# Substitutions in a minibinder against a biotin/lipoyl-containing protein

The starting design is a 94-residue minibinder that rests its third and fourth helices against the strands and loops of its target, a biotin/lipoyl-containing protein from Actinomycetes. All structures and outcomes here come from computation, not experiment.

Target sequence: MEKHGTPSEFDASPTWRLVVAPFKGIVKQSAVRAGDTLAPGTEVAVVESHRDRQPVTVPHGGTVVEWLVEDGDPVAPGMPLLRIHPQGAV

Starting design: SLEELAARIAAEPVPSRELLRRFIDELEREAEEIEGQARDPEDRRILRKLIRQALKFGREAEGQIGEGQASSAEMAVETFAVLLAVLAEVARAQ

Predicted starting complex, target first:
């Protein structure tokens, strides 16, 4: 019933977005910090394993809320790394 | 168990403060056993980090609900649920 209203009103920035690890490895943080506004495609971290490095980007950008891991932490696939607020999301 | 915790959180779009406290207490009780399931030191460190973060956000959500800050608690509950799901997956793979 409530979702029958205006589609965008219900979704108006209610969801914080978690940026998650794509693979198991060690996270290397970029210099982004709480309050920073990130352009689409900004690289926020790298996850490194053995011989592989996987950049972690924010395809739609947003504002950094907080880091959820520390530089050098071991991470698993799906593990939250960074919380952002997707301002200006498409 | 951990899978049960994750499933119950996923089934409760707006968990009560009491439900959150029970999950937190159970996770605290099982933490060392869960960590001990991993033979690989890196996996053990991952489990420890996941547990610490899950407890952090679970406690944050519980406190915010108790203070009537439901909109703030929504963010913490969402993060807690994701962390529990990842924790369950990593623990199951051991």
């Amino acid at each position: 019933m409530e979702k029958h209203g205006t589609p965008s009103e219900f979704d108006a920035s209610p969801t914080w977005r978690l940026v998650v690890a794509p693979f198991k490895g060690i996270v290397k943080q970029s210099a982004v910090r709480a309050g920073d506004t990130l352009a689409p495609g900004t690289e926020v971290a790298v996850v490194e394993s053995h011989r592989d490095r996987q950049p972690v980007t924010v395809p739609h950008g947003g504002t950094v809320v907080e880091w959820l891991v520390e530089d050098g932490d071991p991470v698993a696939p799906g593990m939250p790394l960074l919380r952002i607020h997707p301002q200006g999301a498409v | 168990s951990l899978e049960e915790l994750a499933a119950r959180i996923a089934a409760e779009p707006v968990p009560s403060r009491e439900l959150l406290r029970r999950f937190i207490d159970e996770l605290e009780r099982e933490a060392e056993e869960i960590e001990g399931q991993a033979r690989d030191p890196e996996d053990r460190r991952i489990l420890r980090k996941l547990i610490r973060q899950a407890l952090k956000f679970g406690r944050e959500a519980e406190g915010q609900i108790g203070e009537g800050q439901a909109s703030s608690a929504e963010m913490a509950v969402e993060t807690f649920a994701v962390l529990l799901a990842v924790l369950a997956e990593v623990a199951r793979a051991q």

On helix 3, I46, L50 and F57 cover target P74, V75, M79 and L68, while D43 and K49 form salt bridges with target K24 and D73. On helix 4, M75 lies against target W16, and V82, L83 and V86 meet target L18, P80, G78 and M79. Each design modifies the running best, initially this one.

## I46→H + M75→F + E78→D

Problem: Is this design predicted to bind more or less avidly than the running best?

Solution: Far less avidly. No reliable pose emerges. Histidine may suit the nonpolar target P74 and V75 poorly, but the three substitutions cannot be judged separately.

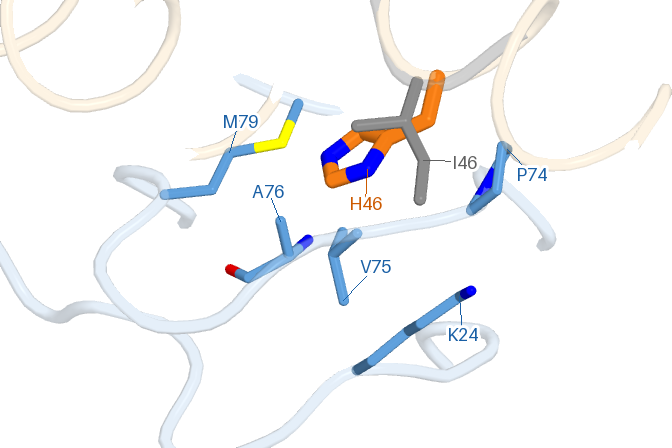
I46→H, laid onto the earlier pose near target P74 and V75, with the old side chain gray, the new one orange and target residues blue. The close-ups each come from a single predicted structure, whose polar contacts are dashed; some don't hold up in repeat predictions, and the text doesn't count them.

## K49→W

Problem: Predict the effect of K49→W on complex formation.

Solution: It is predicted to be strongly disfavoured. Tryptophan lies against target V69 and M79 but gives up the salt bridge to target D73, and binder Q53 loses its backbone hydrogen bond to target L68. Nonpolar bulk apparently cannot replace these polar links.

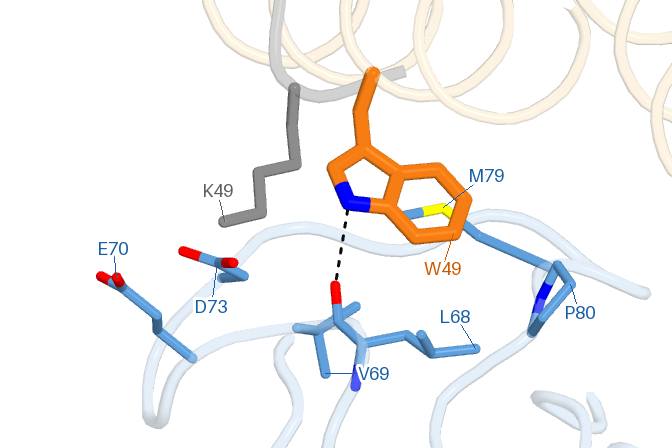
K49→W near target V69, D73 and M79.

## R8→E

Problem: True or false: with R8→E, predicted binding falls below that of the running best.

Solution: False; it stays about level. Neither side chain at this helix 1 position holds a target contact. A salt bridge appears between binder K56 and target E66, without evident benefit.

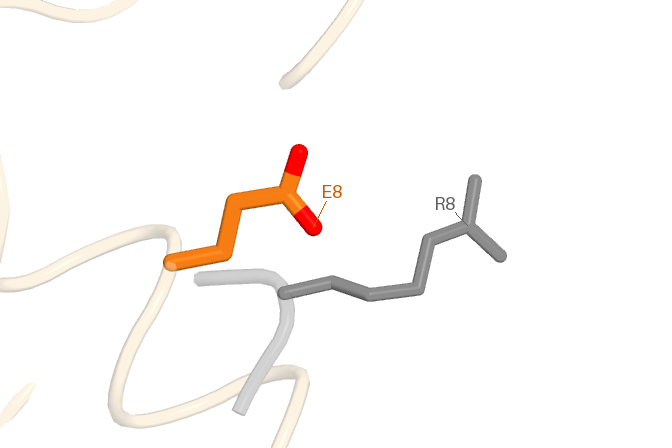
R8→E, with no target residue close enough to draw.

## L50→K

Problem: Does L50→K disrupt the modelled association?

Solution: Yes, severely, leaving no trustworthy pose. Leucine covers target M79, and lysine probably pays heavily for bringing a charge onto that nonpolar surface.

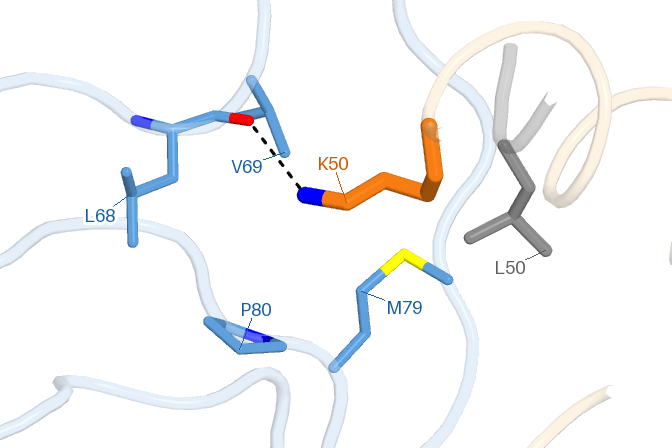
L50→K near target L68, M79 and P80.

## D43→N + Q69→R + E78→A

Problem: Is this design expected to bind more or less avidly?

Solution: About equally avidly. N43 replaces the salt bridge to target K24 with a hydrogen bond, suggesting that a neutral polar partner suffices. Binder R69 and A78 have no lasting target contacts. The starting design remains the running best.

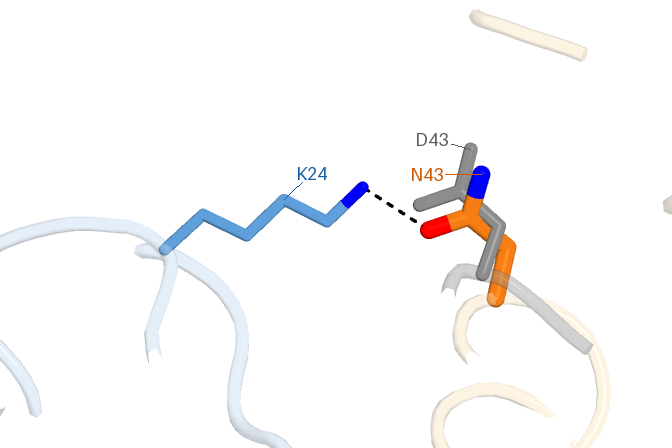
D43→N beside target K24.

## R45→K

Problem: What does R45→K do to complex formation?

Solution: Complex formation is predicted to be favoured, making this the running best. Lysine keeps arginine's contact with target P74 and adds a salt bridge to target D73, the likely source of the gain. Binder I46 also reaches target A76, although binder T79 loses its hydrogen bond to target R83.

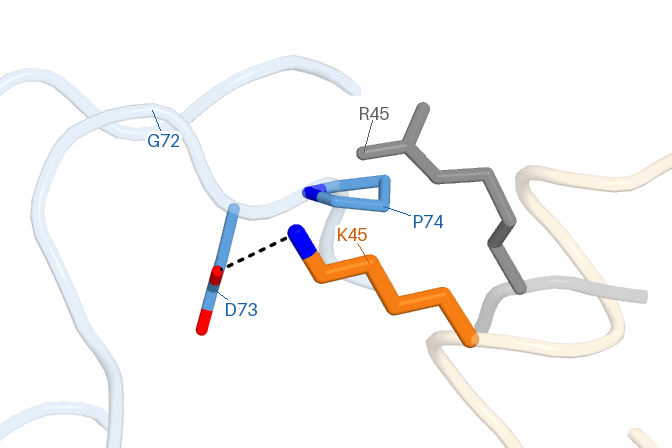
R45→K beside target D73 and P74.

## V82→F

Problem: True or false: V82→F weakens predicted binding.

Solution: False; it is about as good. The ring trades valine's contacts with target L18 and P80 for target V20, while binder Q53 picks up target P80. Gains and losses seem to cancel, and V82 stays.

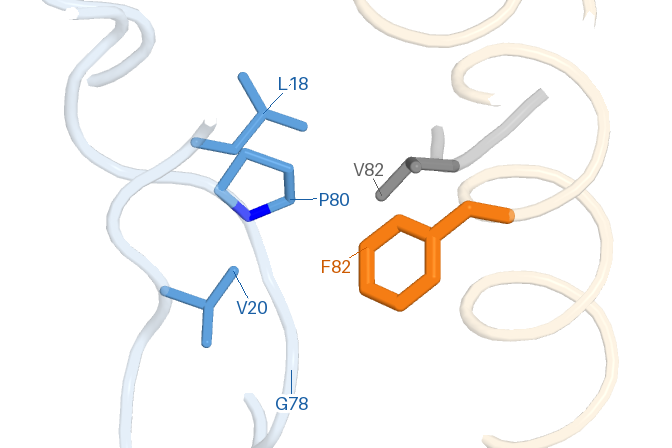
V82→F near target L18, V20 and P80.

## Q53→A + E60→R + V86→Q

Problem: Do these substitutions disrupt the predicted association?

Solution: Yes. Alanine cannot hydrogen-bond to the backbone of target L68, and Q86 keeps target G78 but loses M79. Binder R60 pairs with target E66, yet brings positive charge close to target R83. Any of these changes could contribute.

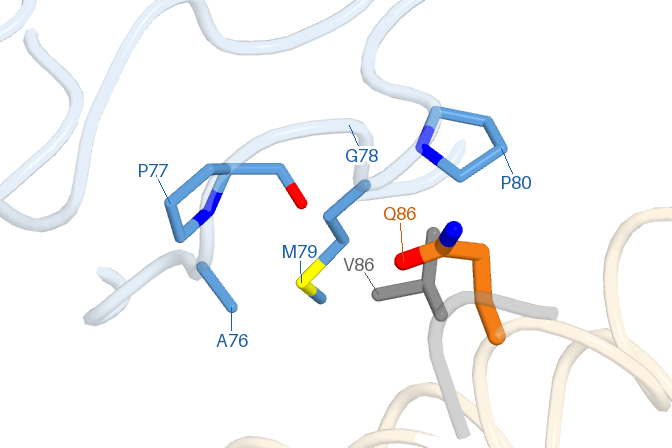
V86→Q near target G78 and M79.

## Q69→R + M75→Q + T79→A

Problem: Should this design bind more or less avidly than the running best?

Solution: More avidly, by prediction, and it becomes the running best. The pose shifts. Q75, where methionine had been only grazing the target, lies against target T15 and W16 and hydrogen-bonds to the W16 backbone. The small A79 also meets target W16, and R69 hydrogen-bonds to target S13. A closer fit to this loop plausibly explains the gain, though no substitution earns sole credit.

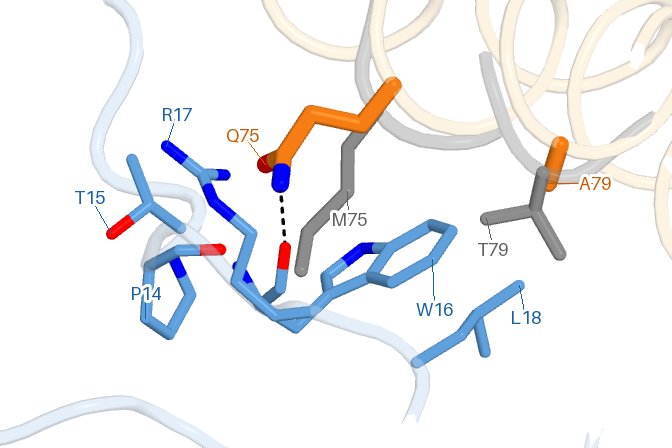
M75→Q and T79→A near target T15 and W16, with the old binder laid onto the new pose.

## K56→R + Q75→N + V86→Y

Problem: Predict how these substitutions affect complex formation.

Solution: It is predicted to be heavily disfavoured. The shorter N75 still touches target W16 but loses the backbone hydrogen bond and target T15. R56 keeps the salt bridge to target E66 but leaves L68. Y86 moves from target G78 to V75, A76 and M79, which apparently does not compensate.

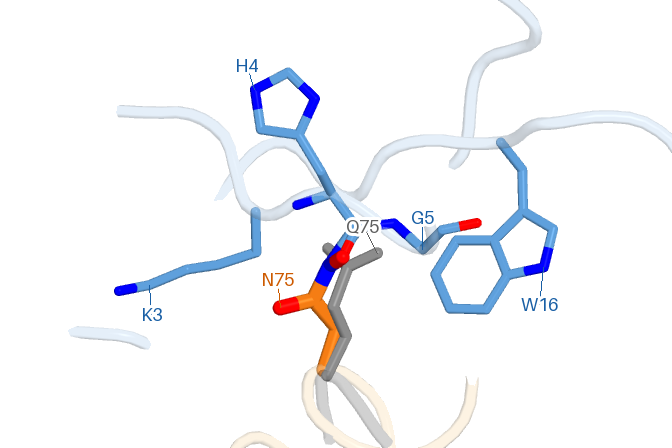
Q75→N near target W16, with the old binder laid onto the new pose.

## I46→E + K56→R + E60→L

Problem: True or false: this design is predicted to bind less well.

Solution: True, far less well, and no dependable pose is found. E46 would put a charge against target P74 and V75, while L60 removes the salt bridge that E60 now makes with target R83. Both are plausible causes, and R56 may contribute.

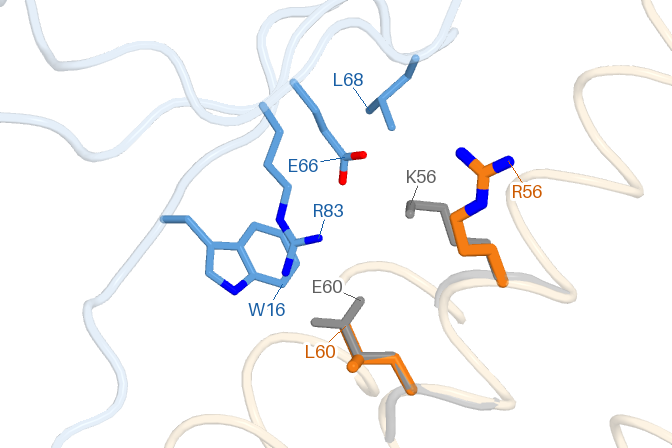
K56→R and E60→L near target E66, L68 and R83, laid onto the earlier pose.

## S72→L + Q75→F + A88→E

Problem: Does this combination disrupt the computed association?

Solution: Yes. L72 and F75 both lie against target W16, but serine's hydrogen bonds to target D11 and S13 disappear, as does glutamine's to the W16 backbone. Binder F57 and A79 also lose target W16, and position 88 stays clear of the interface. This loop seems to prefer polar partners.

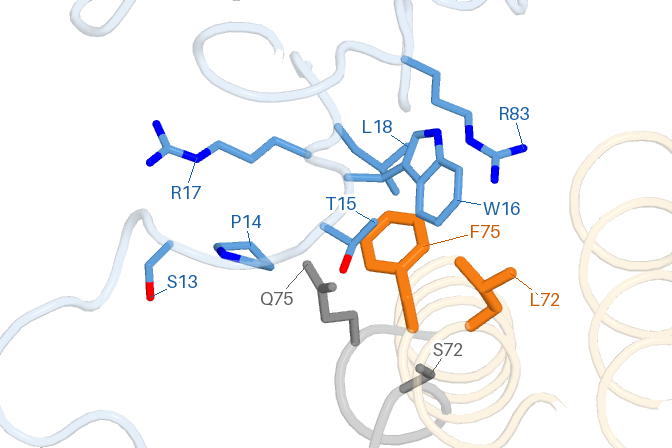
Q75→F and S72→L near target S13, T15, W16 and L18.

## I46→L + A81→V + L83→I

Problem: Is predicted binding more or less avid with these substitutions?

Solution: More avid, so all three are carried forward. L46 keeps target P74 and V75 and extends to A76 and M79. Binder I83 meets target P80 as leucine did, and V81 has no persistent target contact. Leucine's wider nonpolar coverage at 46 is the likeliest cause, though it is not tested alone.

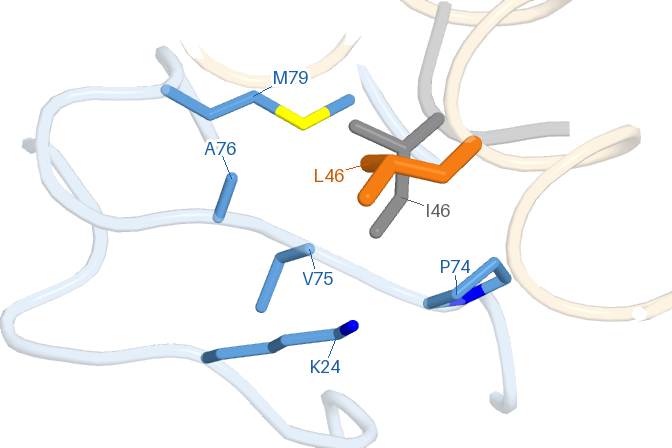
I46→L near target P74, V75, A76 and M79.

## D43→L + L50→F + K56→Q

Problem: What happens to complex formation in this design?

Solution: It is predicted to be greatly disfavoured. L43 abandons target K24, and Q56 reduces the salt bridge with target E66 to a hydrogen bond. F50 touches target D73 as well as M79, but the pose shifts and binder K45 loses its salt bridge to target D73. The loss of charge pairs probably matters.

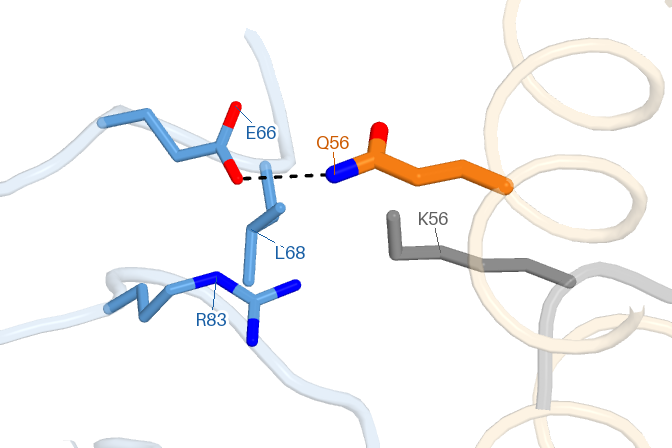
K56→Q near target E66, L68 and R83.

## Q75→W

Problem: True or false: with Q75→W, the modelled binder no longer binds as well.

Solution: True, it is predicted to bind less well. Tryptophan keeps the backbone hydrogen bond to target W16 and even reaches target L18 and R83. It does lose another hydrogen bond that glutamine now makes to W16, but the contacts do not fully explain the decline.

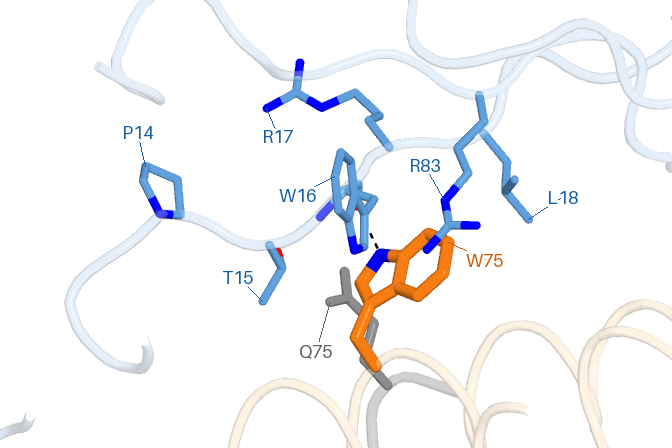
Q75→W near target T15, W16, L18 and R83.

## K45→V + Q53→K + K56→S

Problem: Do these substitutions disrupt association in the model?

Solution: Yes, badly. V45 keeps target P74 but cannot pair with D73, and S56 falls short of target E66 and L68. K53 retains the backbone hydrogen bond to target L68 but loses M79 and P80. Helix 3 probably gives up too many anchors at once.

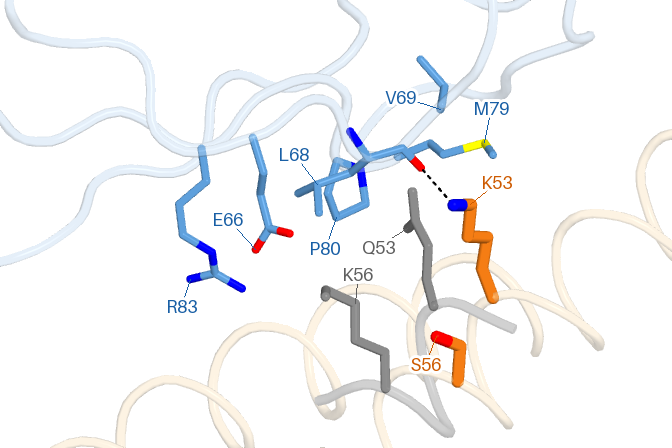
Q53→K and K56→S near target E66, L68, M79 and P80.

## D43→P + L46→I + E60→R

Problem: Is this design predicted to bind more or less avidly?

Solution: Much less avidly. Proline loses target K24 and may distort the helix, while I46 touches only target P74. R60 turns the salt bridge with target R83 into a meeting of like charges. Their individual costs are unknown.

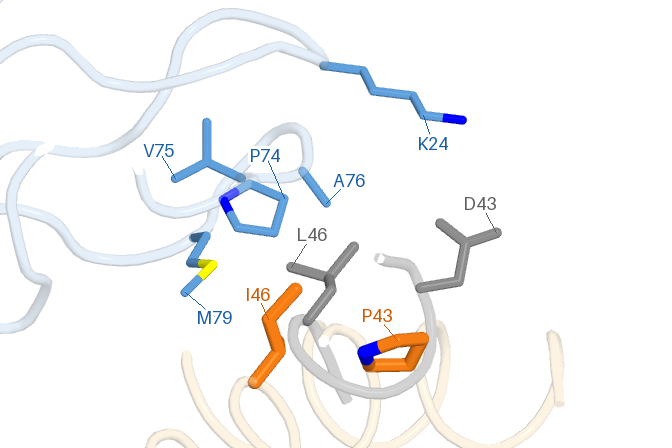
L46→I and D43→P near target K24, P74 and V75.

## R45→K + I46→L + Q69→R + M75→Q + T79→A + A81→V + L83→I

The best design overall carries these substitutions. It is predicted to bind far better than the start, with a confidently modelled interface.

Final design: SLEELAARIAAEPVPSRELLRRFIDELEREAEEIEGQARDPEDRKLLRKLIRQALKFGREAEGQIGEGRASSAEQAVEAFVVILAVLAEVARAQ

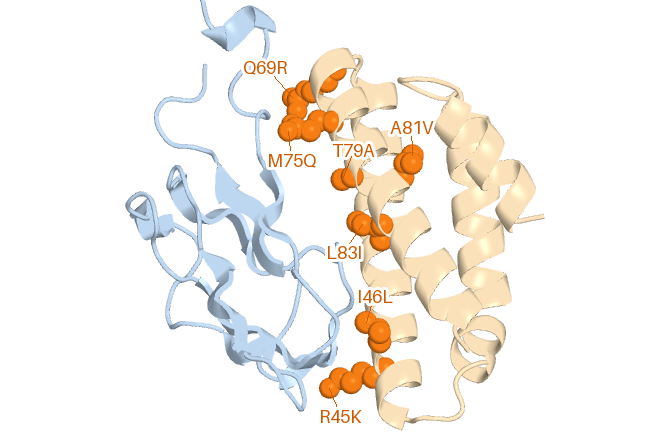
The whole final complex, with the target pale blue, the binder pale orange and side chains that differ from the start as orange spheres.

For this target, the predictions favour a nonpolar centre with matched charges around it. Binder L46 and L50 cover the target patch of P74, V75, A76 and M79, while F57 meets target W16 and L68, I83 meets target P80, and V86 meets target G78. Binder lysines at 45, 49 and 56 pair with target D73, E70 and E66. E60 answers target R83, and aspartate or asparagine at 43 suits target K24.

The predictions also favour glutamines at binder 53 and 75, which reach exposed target backbone, with small residues nearby: S72 for target D11 and A79 against target W16. They argue against lysine at 50 and tryptophan at 49 or 75, each tested alone. Less certainly, because the evidence comes from combinations, they argue against polar residues at 46, positive charge at 60, and replacing K56.